# Minibinder design against a Bacteroidota TetR/AcrR family transcriptional regulator

Target sequence: MKKAMNCFPSQSTEERIKEAARQVFLEKGFDGATSRDIAEAAGINIALTNYYFRSKEKLFVTIFEEITEFFFTGMSAILNKPISLREKIAELIEHDFRMLRENPRLINFILNEVHRNPERMGKMIGLQKVLHHSMLDEQVQREVRQGTIRPISSMHLMTMMVSNIHFLFVSKPMTTQIWNMTEDEFTKFADAHKNLVIDMVTNYLFESEKA

Starting minibinder: GKRKFTFKEQYSLIRIFVRYLKKGGNPEDVFQKFKDYLSKNADDEDYKILLQMAKYFIIKYKN

A model of the two together, with the target as the first chain:
């Protein structure tokens, strides 16, 4: 992967520090991360780290905005695809599930910052939602008018889809302890559960249609 | 061959693309190189998503 992009300039010291900080913040959160953790992960001394980033808070805000922009831009790409609503529901749930399975701490990372600084999320999410609502909302409204799905708002549909996947990963530490699950057992459970969420949403909206 | 990318791979690719845009790379050239890489290595689903994300970032940083 990195070799295929080798026509691009090499990574600066600042970019190396940001990449290391991303890993540390995702693993340990804002409060748990130290400048020493970041310096060690980047392979540089702490004095040089402090030179490029004067405060942990500023570095965290930069990383948080980059991660959340990536997350919502990826979701937006699916929401705006010219595909059927049924296909879009499955693709959105699948995408969200895969992102969180591969990075189970991602949703807690986002939610912790929402609780710390709700205004920051409102500004970023508000802009993304304005850009997205035009296609998904029009699609949902059209299907409702045509009677091909149950009446529902695009906001309720989005909430229904993402909450069921997000809670699966938020609750993972509780679920694995209650049911004595290994990592492999949770993985199998989670994959099966993702398919149940797709079925649940699809069946609710479309009802059992005749072949 | 073409394959499904992990979240980390997708994130890294997008960060590399954005970095070159921000460093003053010609947007059309950077996009075409990114598109060429994806066309050879990404499955159809990832190709479409990552290209759409790249277009968003061009608009944000260069237009």

All structures and binding changes described here are computed predictions, not measurements.

## Round 1: Tyr56→Arg

Tyr56, in the binder's third helix, hydrogen-bonds to target Glu69 and rests against it and Thr73. Incorporating Tyr56→Arg is predicted to reduce affinity, so the starting sequence remains the working design.

The arginine instead hydrogen-bonds to target Ser76 and touches Ala77. Binder Arg15 and Tyr61 pick up Glu69, but a flexible, charged side chain may cover this patch less well than the ring.

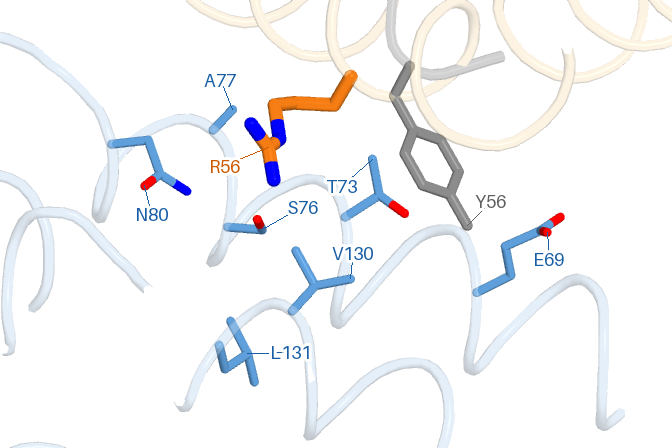
Tyr56→Arg near target Glu69, Thr73, Ser76 and Ala77, with the old side chain in gray, the new one in orange and target residues in blue. The close-ups each come from a single predicted structure, whose polar contacts are dashed; the text goes by what most predictions agree on, which may be fewer bonds.

## Round 2: Thr6→Val and Phe57→Trp

Binder Thr6, in the N-terminal loop, touches target Glu102, while Phe57 in the third helix lies against target Glu69. The read on this pair is probably a large loss in predicted affinity, and neither is kept.

No reliable bound structure emerges. Tryptophan may be too bulky, or the threonine hydroxyl may matter, but the effects cannot be separated.

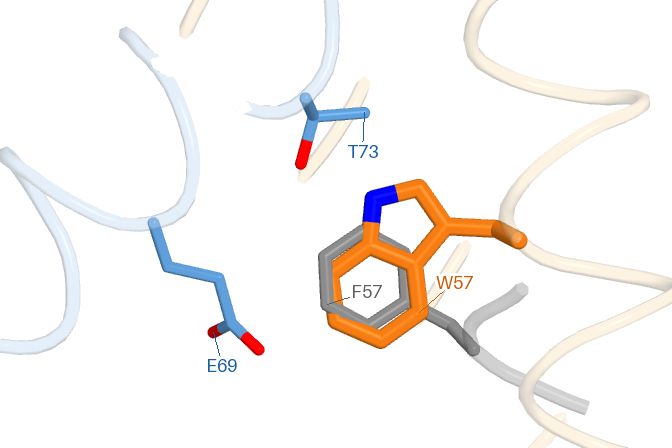
Phe57→Trp with target Glu69 and Thr73.

## Round 3: Lys4→Glu and Arg15→Met

Binder Lys4, in the N-terminal loop, sits against the similarly charged target Arg98. Arg15, in the first helix, forms a salt bridge with target Glu66 but lies close to the target's positive Lys18. The short version for this pair: binding is predicted to worsen, and both are dropped.

Glu4 gains a salt bridge to target Arg98, while binder Phe5 loses its backbone hydrogen bond to that residue. Met15 still touches target Glu66 but cannot pair with its charge. These losses may outweigh the new bridge.

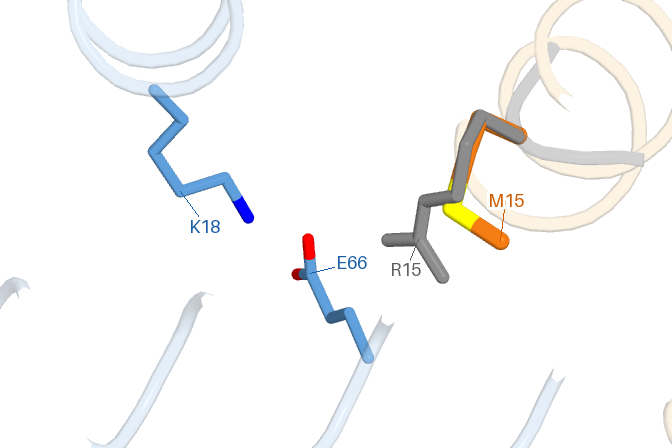
Arg15→Met with target Lys18 and Glu66.

## Round 4: Glu9→Arg

Glu9, in the binder's first helix, touches target Met1. In terms of predicted binding, Glu9→Arg is neither a gain nor a loss, and the working design stays as it is.

Arg9 finds no consistent partner, which suggests that the contact with the target's very tip contributes little.

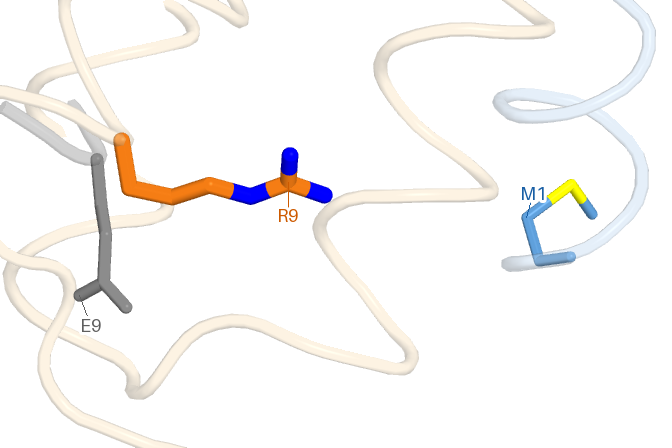
Glu9→Arg with target Met1.

## Round 5: Arg15→Tyr and Glu45→Asn

Binder Arg15 pairs with target Glu66, and Glu45 in the third helix lies near another acid, target Glu91. This variant's predicted affinity is lower than the working design's, so it is set aside.

Tyr15 hydrogen-bonds to the backbone of target Glu66 and leans on that residue and Phe70. Asn45 only grazes target Lys81 and Glu91. Extra packing and relief of repulsion may not repay the lost salt bridge.

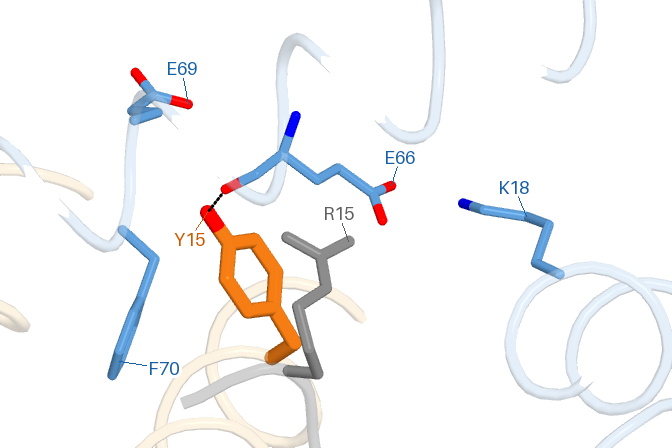
Arg15→Tyr with target Lys18, Glu66, Glu69 and Phe70.

## Round 6: Arg15→Asn and Tyr20→Arg

Both positions are in the binder's first helix. Arg15 bridges to target Glu66, while Tyr20 covers target Phe8 and Pro9 and hydrogen-bonds to the Phe8 backbone. Incorporating both is expected to reduce affinity sharply, and neither is carried forward.

The complex cannot be modelled with confidence. Removing a charge pair and an aromatic contact together plausibly weakens two parts of the interface.

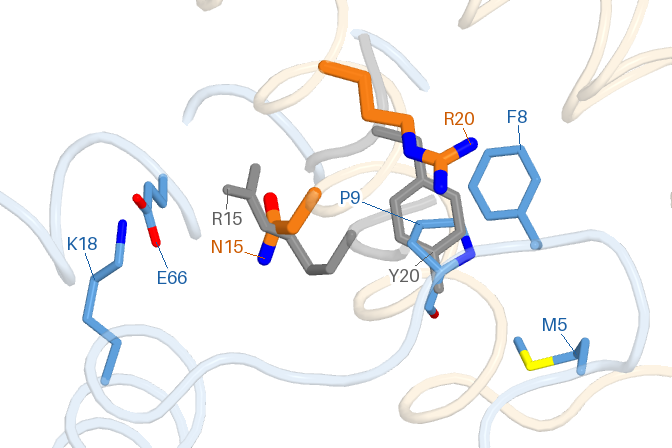
Arg15→Asn and Tyr20→Arg with target Phe8, Pro9, Lys18 and Glu66.

## Round 7: Phe57→Tyr

Binder Phe57 rests on target Glu69. The read on Phe57→Tyr is a probable gain in predicted affinity, and it enters the working design.

Tyr57 touches the same residue, so the contacts do not explain the gain. A ring bearing a hydroxyl may simply suit this polar surface better.

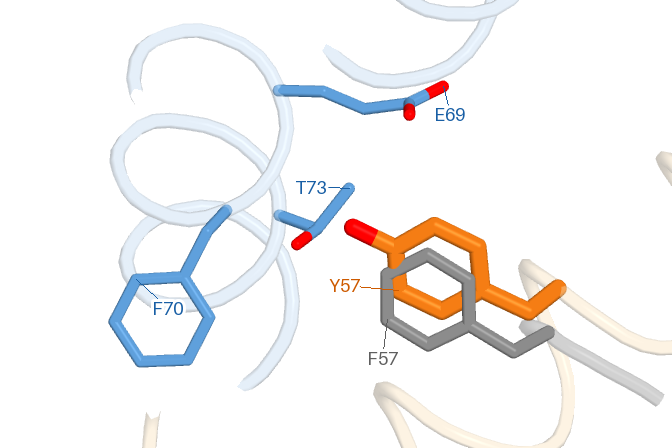
Phe57→Tyr with target Glu69, Phe70 and Thr73.

## Round 8: Phe7→Tyr

Phe7, in the binder's first helix, nestles among target Phe70, Met99, Glu102, Asn103 and Leu106, and makes a backbone hydrogen bond with Glu102. The short version for Phe7→Tyr: no real change in binding is predicted, and Phe7 stays.

The tyrosine hydrogen-bonds to target His95 and touches Arg98, keeping Met99 and Glu102 but leaving Phe70, Asn103 and Leu106. The new polar contact seems to roughly offset the lost packing.

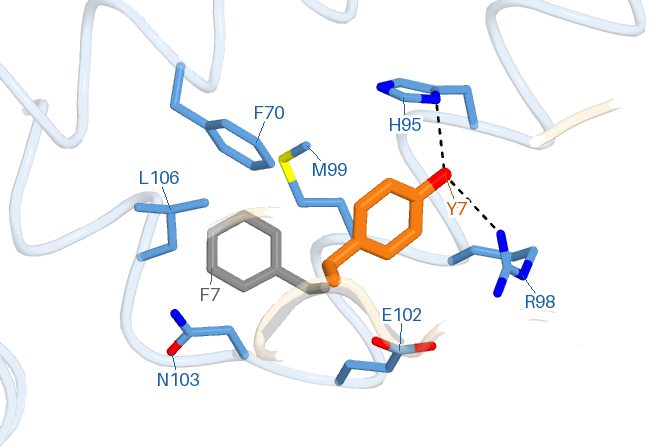
Phe7→Tyr with target Phe70, His95, Arg98, Met99, Glu102 and Leu106.

## Round 9: Arg15→Tyr

Binder Arg15, the partner of target Glu66, now changes alone, in a design carrying Tyr57. In terms of predicted binding, Arg15→Tyr is a large step backward, and the arginine is retained.

No dependable binding pose is found. Every variant lacking Arg15 has fared worse, and this single substitution is the clearest sign that its charge probably matters.

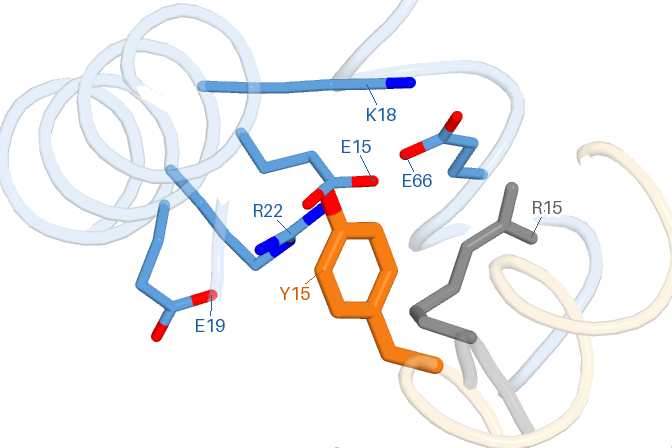
Arg15→Tyr with target Glu15, Lys18, Glu19, Arg22 and Glu66.

## Round 10: Gly25→Tyr and Ile49→Leu

Gly25, in the loop after the binder's first helix, has no stable target contact. Ile49, in the third helix, touches target Ile78. This variant's predicted affinity is higher than the working design's, and both substitutions are adopted.

Leu49 sits against target Gly74, and binder Glu45 is no longer near the like charge of target Glu91. Tyr25 has no lasting partner in this model. Leucine may fit better over the small glycine, but neither substitution can be credited alone.

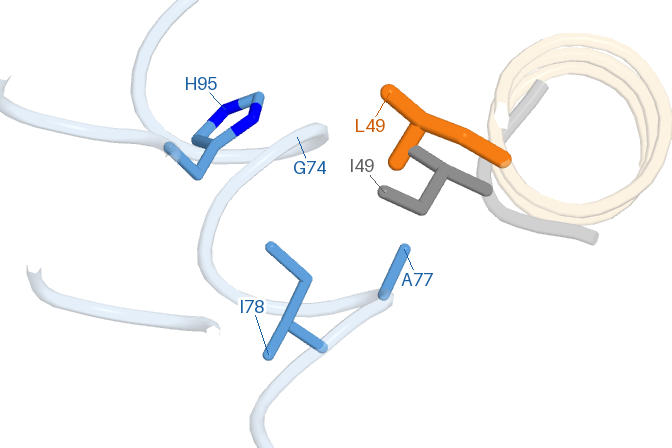
Ile49→Leu with target Gly74, Ala77, Ile78 and His95.

## Round 11: Gln10→Arg and Ile16→Ser

In the binder's first helix, Gln10 touches target Phe70 and Ile16 touches target Phe8. Incorporating the pair is predicted to boost affinity, and both join the working design.

Arg10 forms a salt bridge with target Glu102, although it also lies against the positive Arg98. Ser16 keeps the Phe8 contact and hydrogen-bonds to the backbone of target Ser10. Binder Leu13, Phe17 and Arg19 gain contacts with target Pro9, Phe8 and Ser10, respectively. The new charge pair, a closer fit to the target's N-terminal loop, or both could be responsible.

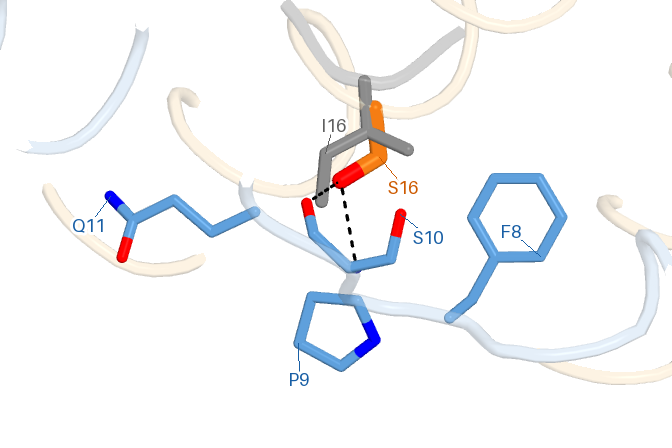
Ile16→Ser with target Phe8, Pro9, Ser10 and Gln11.

## Round 12: Tyr11→Phe and Tyr20→Gln

Binder Tyr11, in the first helix, lies on target Ile67 and Phe70, and Tyr20 now covers target Met5 and Phe8. The read on this pair is a probable loss in predicted affinity, so both tyrosines stay.

Phe11 keeps its predecessor's partners and adds target Arg22 and Glu66, whereas Gln20 retains only Phe8. Binder Phe7 also loses touch with target Ile67. Thinner hydrophobic cover at position 20 is a plausible cause, though the missing hydroxyl at 11 could contribute.

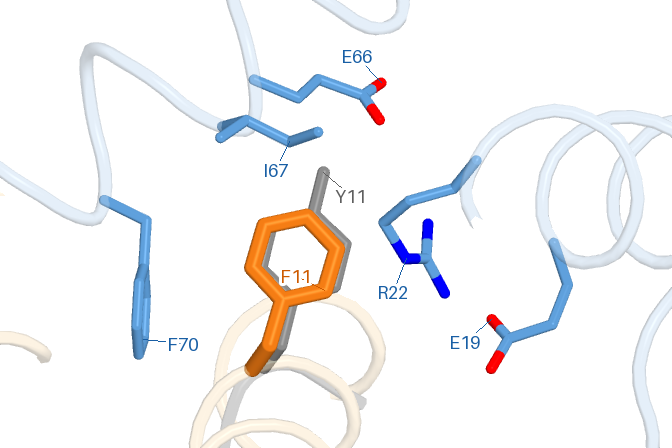
Tyr11→Phe with target Arg22, Glu66, Ile67 and Phe70.

## Round 13: Lys33→Ser

Lys33, in the binder's second helix, touches target Met5. The short version for Lys33→Ser: likely no change in predicted binding, and it is not adopted.

Serine keeps the Met5 contact, suggesting that neither lysine's length nor its charge is essential here.

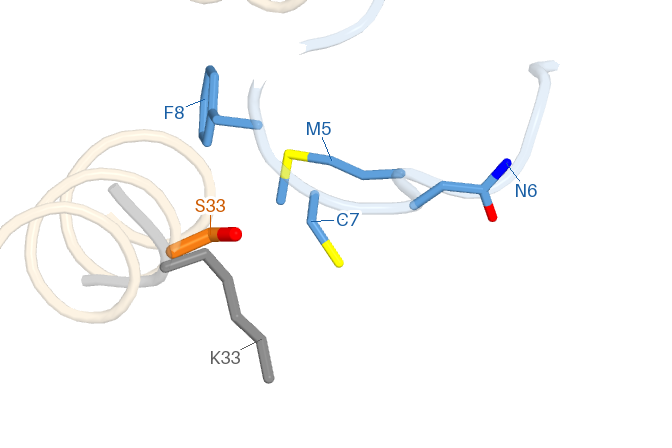
Lys33→Ser with target Met5, Asn6, Cys7 and Phe8.

## Round 14: Phe7→Met and Tyr25→Phe

Binder Phe7 now fills a pocket formed by target Ile67, Phe70, Met99, Glu102, Asn103 and Leu106, and Tyr25 has come to rest on target Met5. In terms of predicted binding, this pair is a step backward, and the working design is unchanged.

Met7 no longer reaches target Ile67 or Leu106, while Phe25 adds target Lys3 and Ala4. The pocket may favor a broad ring over a flexible chain, although the substitution at 7 is not isolated.

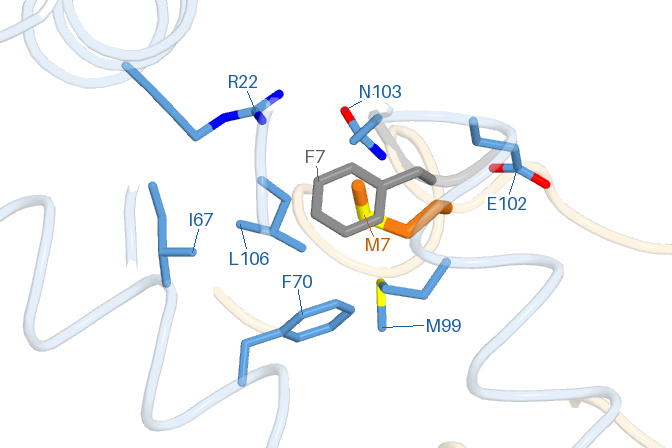
Phe7→Met with target Ile67, Phe70, Met99, Glu102, Asn103 and Leu106.

## Round 15: Tyr56→Leu

Binder Tyr56 hydrogen-bonds to target Glu69 and lies against it and Thr73. With Tyr56→Leu, predicted affinity is higher than the working design's, and the substitution is kept.

Leu56 spans target Thr73, Ser76 and Ala77, and neighboring binder Tyr57 gains a hydrogen bond to the target's Phe70 backbone. Arginine also gave up Glu69 and moved toward Ala77, yet fared worse in an earlier background. The patch therefore seems to favor uncharged packing, with the Glu69 hydrogen bond being dispensable.

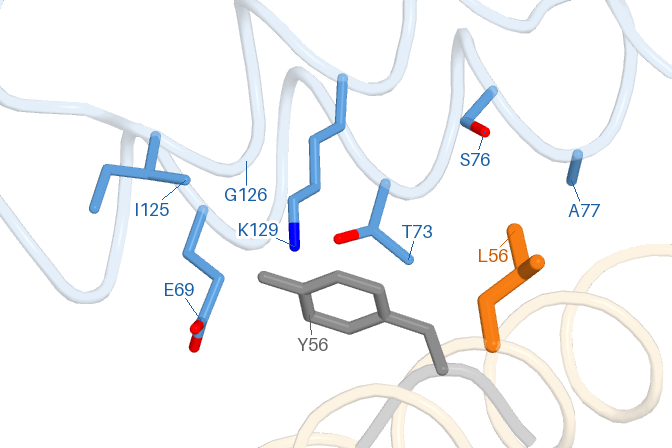
Tyr56→Leu with target Glu69, Thr73, Ser76 and Ala77.

## The best design

Final sequence: GKRKFTFKERYSLIRSFVRYLKKGYNPEDVFQKFKDYLSKNADDEDYKLLLQMAKLYIIKYKN

This design carries Gln10→Arg, Ile16→Ser, Gly25→Tyr, Ile49→Leu, Tyr56→Leu and Phe57→Tyr. It is predicted to bind far better than the starting design, with a confidently modelled interface.

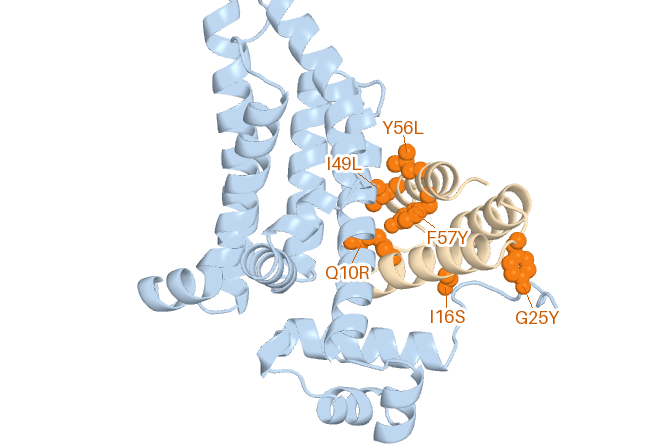
The final complex, with the target in pale blue, the binder in pale orange and side chains that differ from the start as orange spheres.

## What this target wants from a binder

The predictions favor a hydrophobic center around target Phe70, covered by binder Phe7, Tyr11, Ile14 and Met53. An aromatic ring appears to suit position 7, where phenylalanine and tyrosine perform alike. Along the target helix from Glu69 to Ala77, they favor leucine at binder position 56 and tyrosine at 57.

Positive binder residues meet the surrounding target acids: Arg15 pairs with Glu66 and Glu69, Lys60 with Glu69, and Arg10 with Glu102. Arg15 has the strongest support, despite nearby target Lys18. Binder Glu45 and Asp46 supply the opposite charge for target Arg98.

The target's N-terminal loop offers Met5 and Phe8 to binder aromatics, including Phe17, Tyr20 and Tyr25, while binder Ser16 and Arg19 hydrogen-bond to target Ser10. Ser16 and Arg10 are supported only as a pair, as are Tyr25 and Leu49. Binder positions 9 and 33 tolerate the substitutions tried.

The predictions argue against replacing binder Arg15 or putting arginine at 56. More tentatively, since each came with a second substitution, they disfavor methionine at 7, tryptophan at 57 and loss of the ring at 20.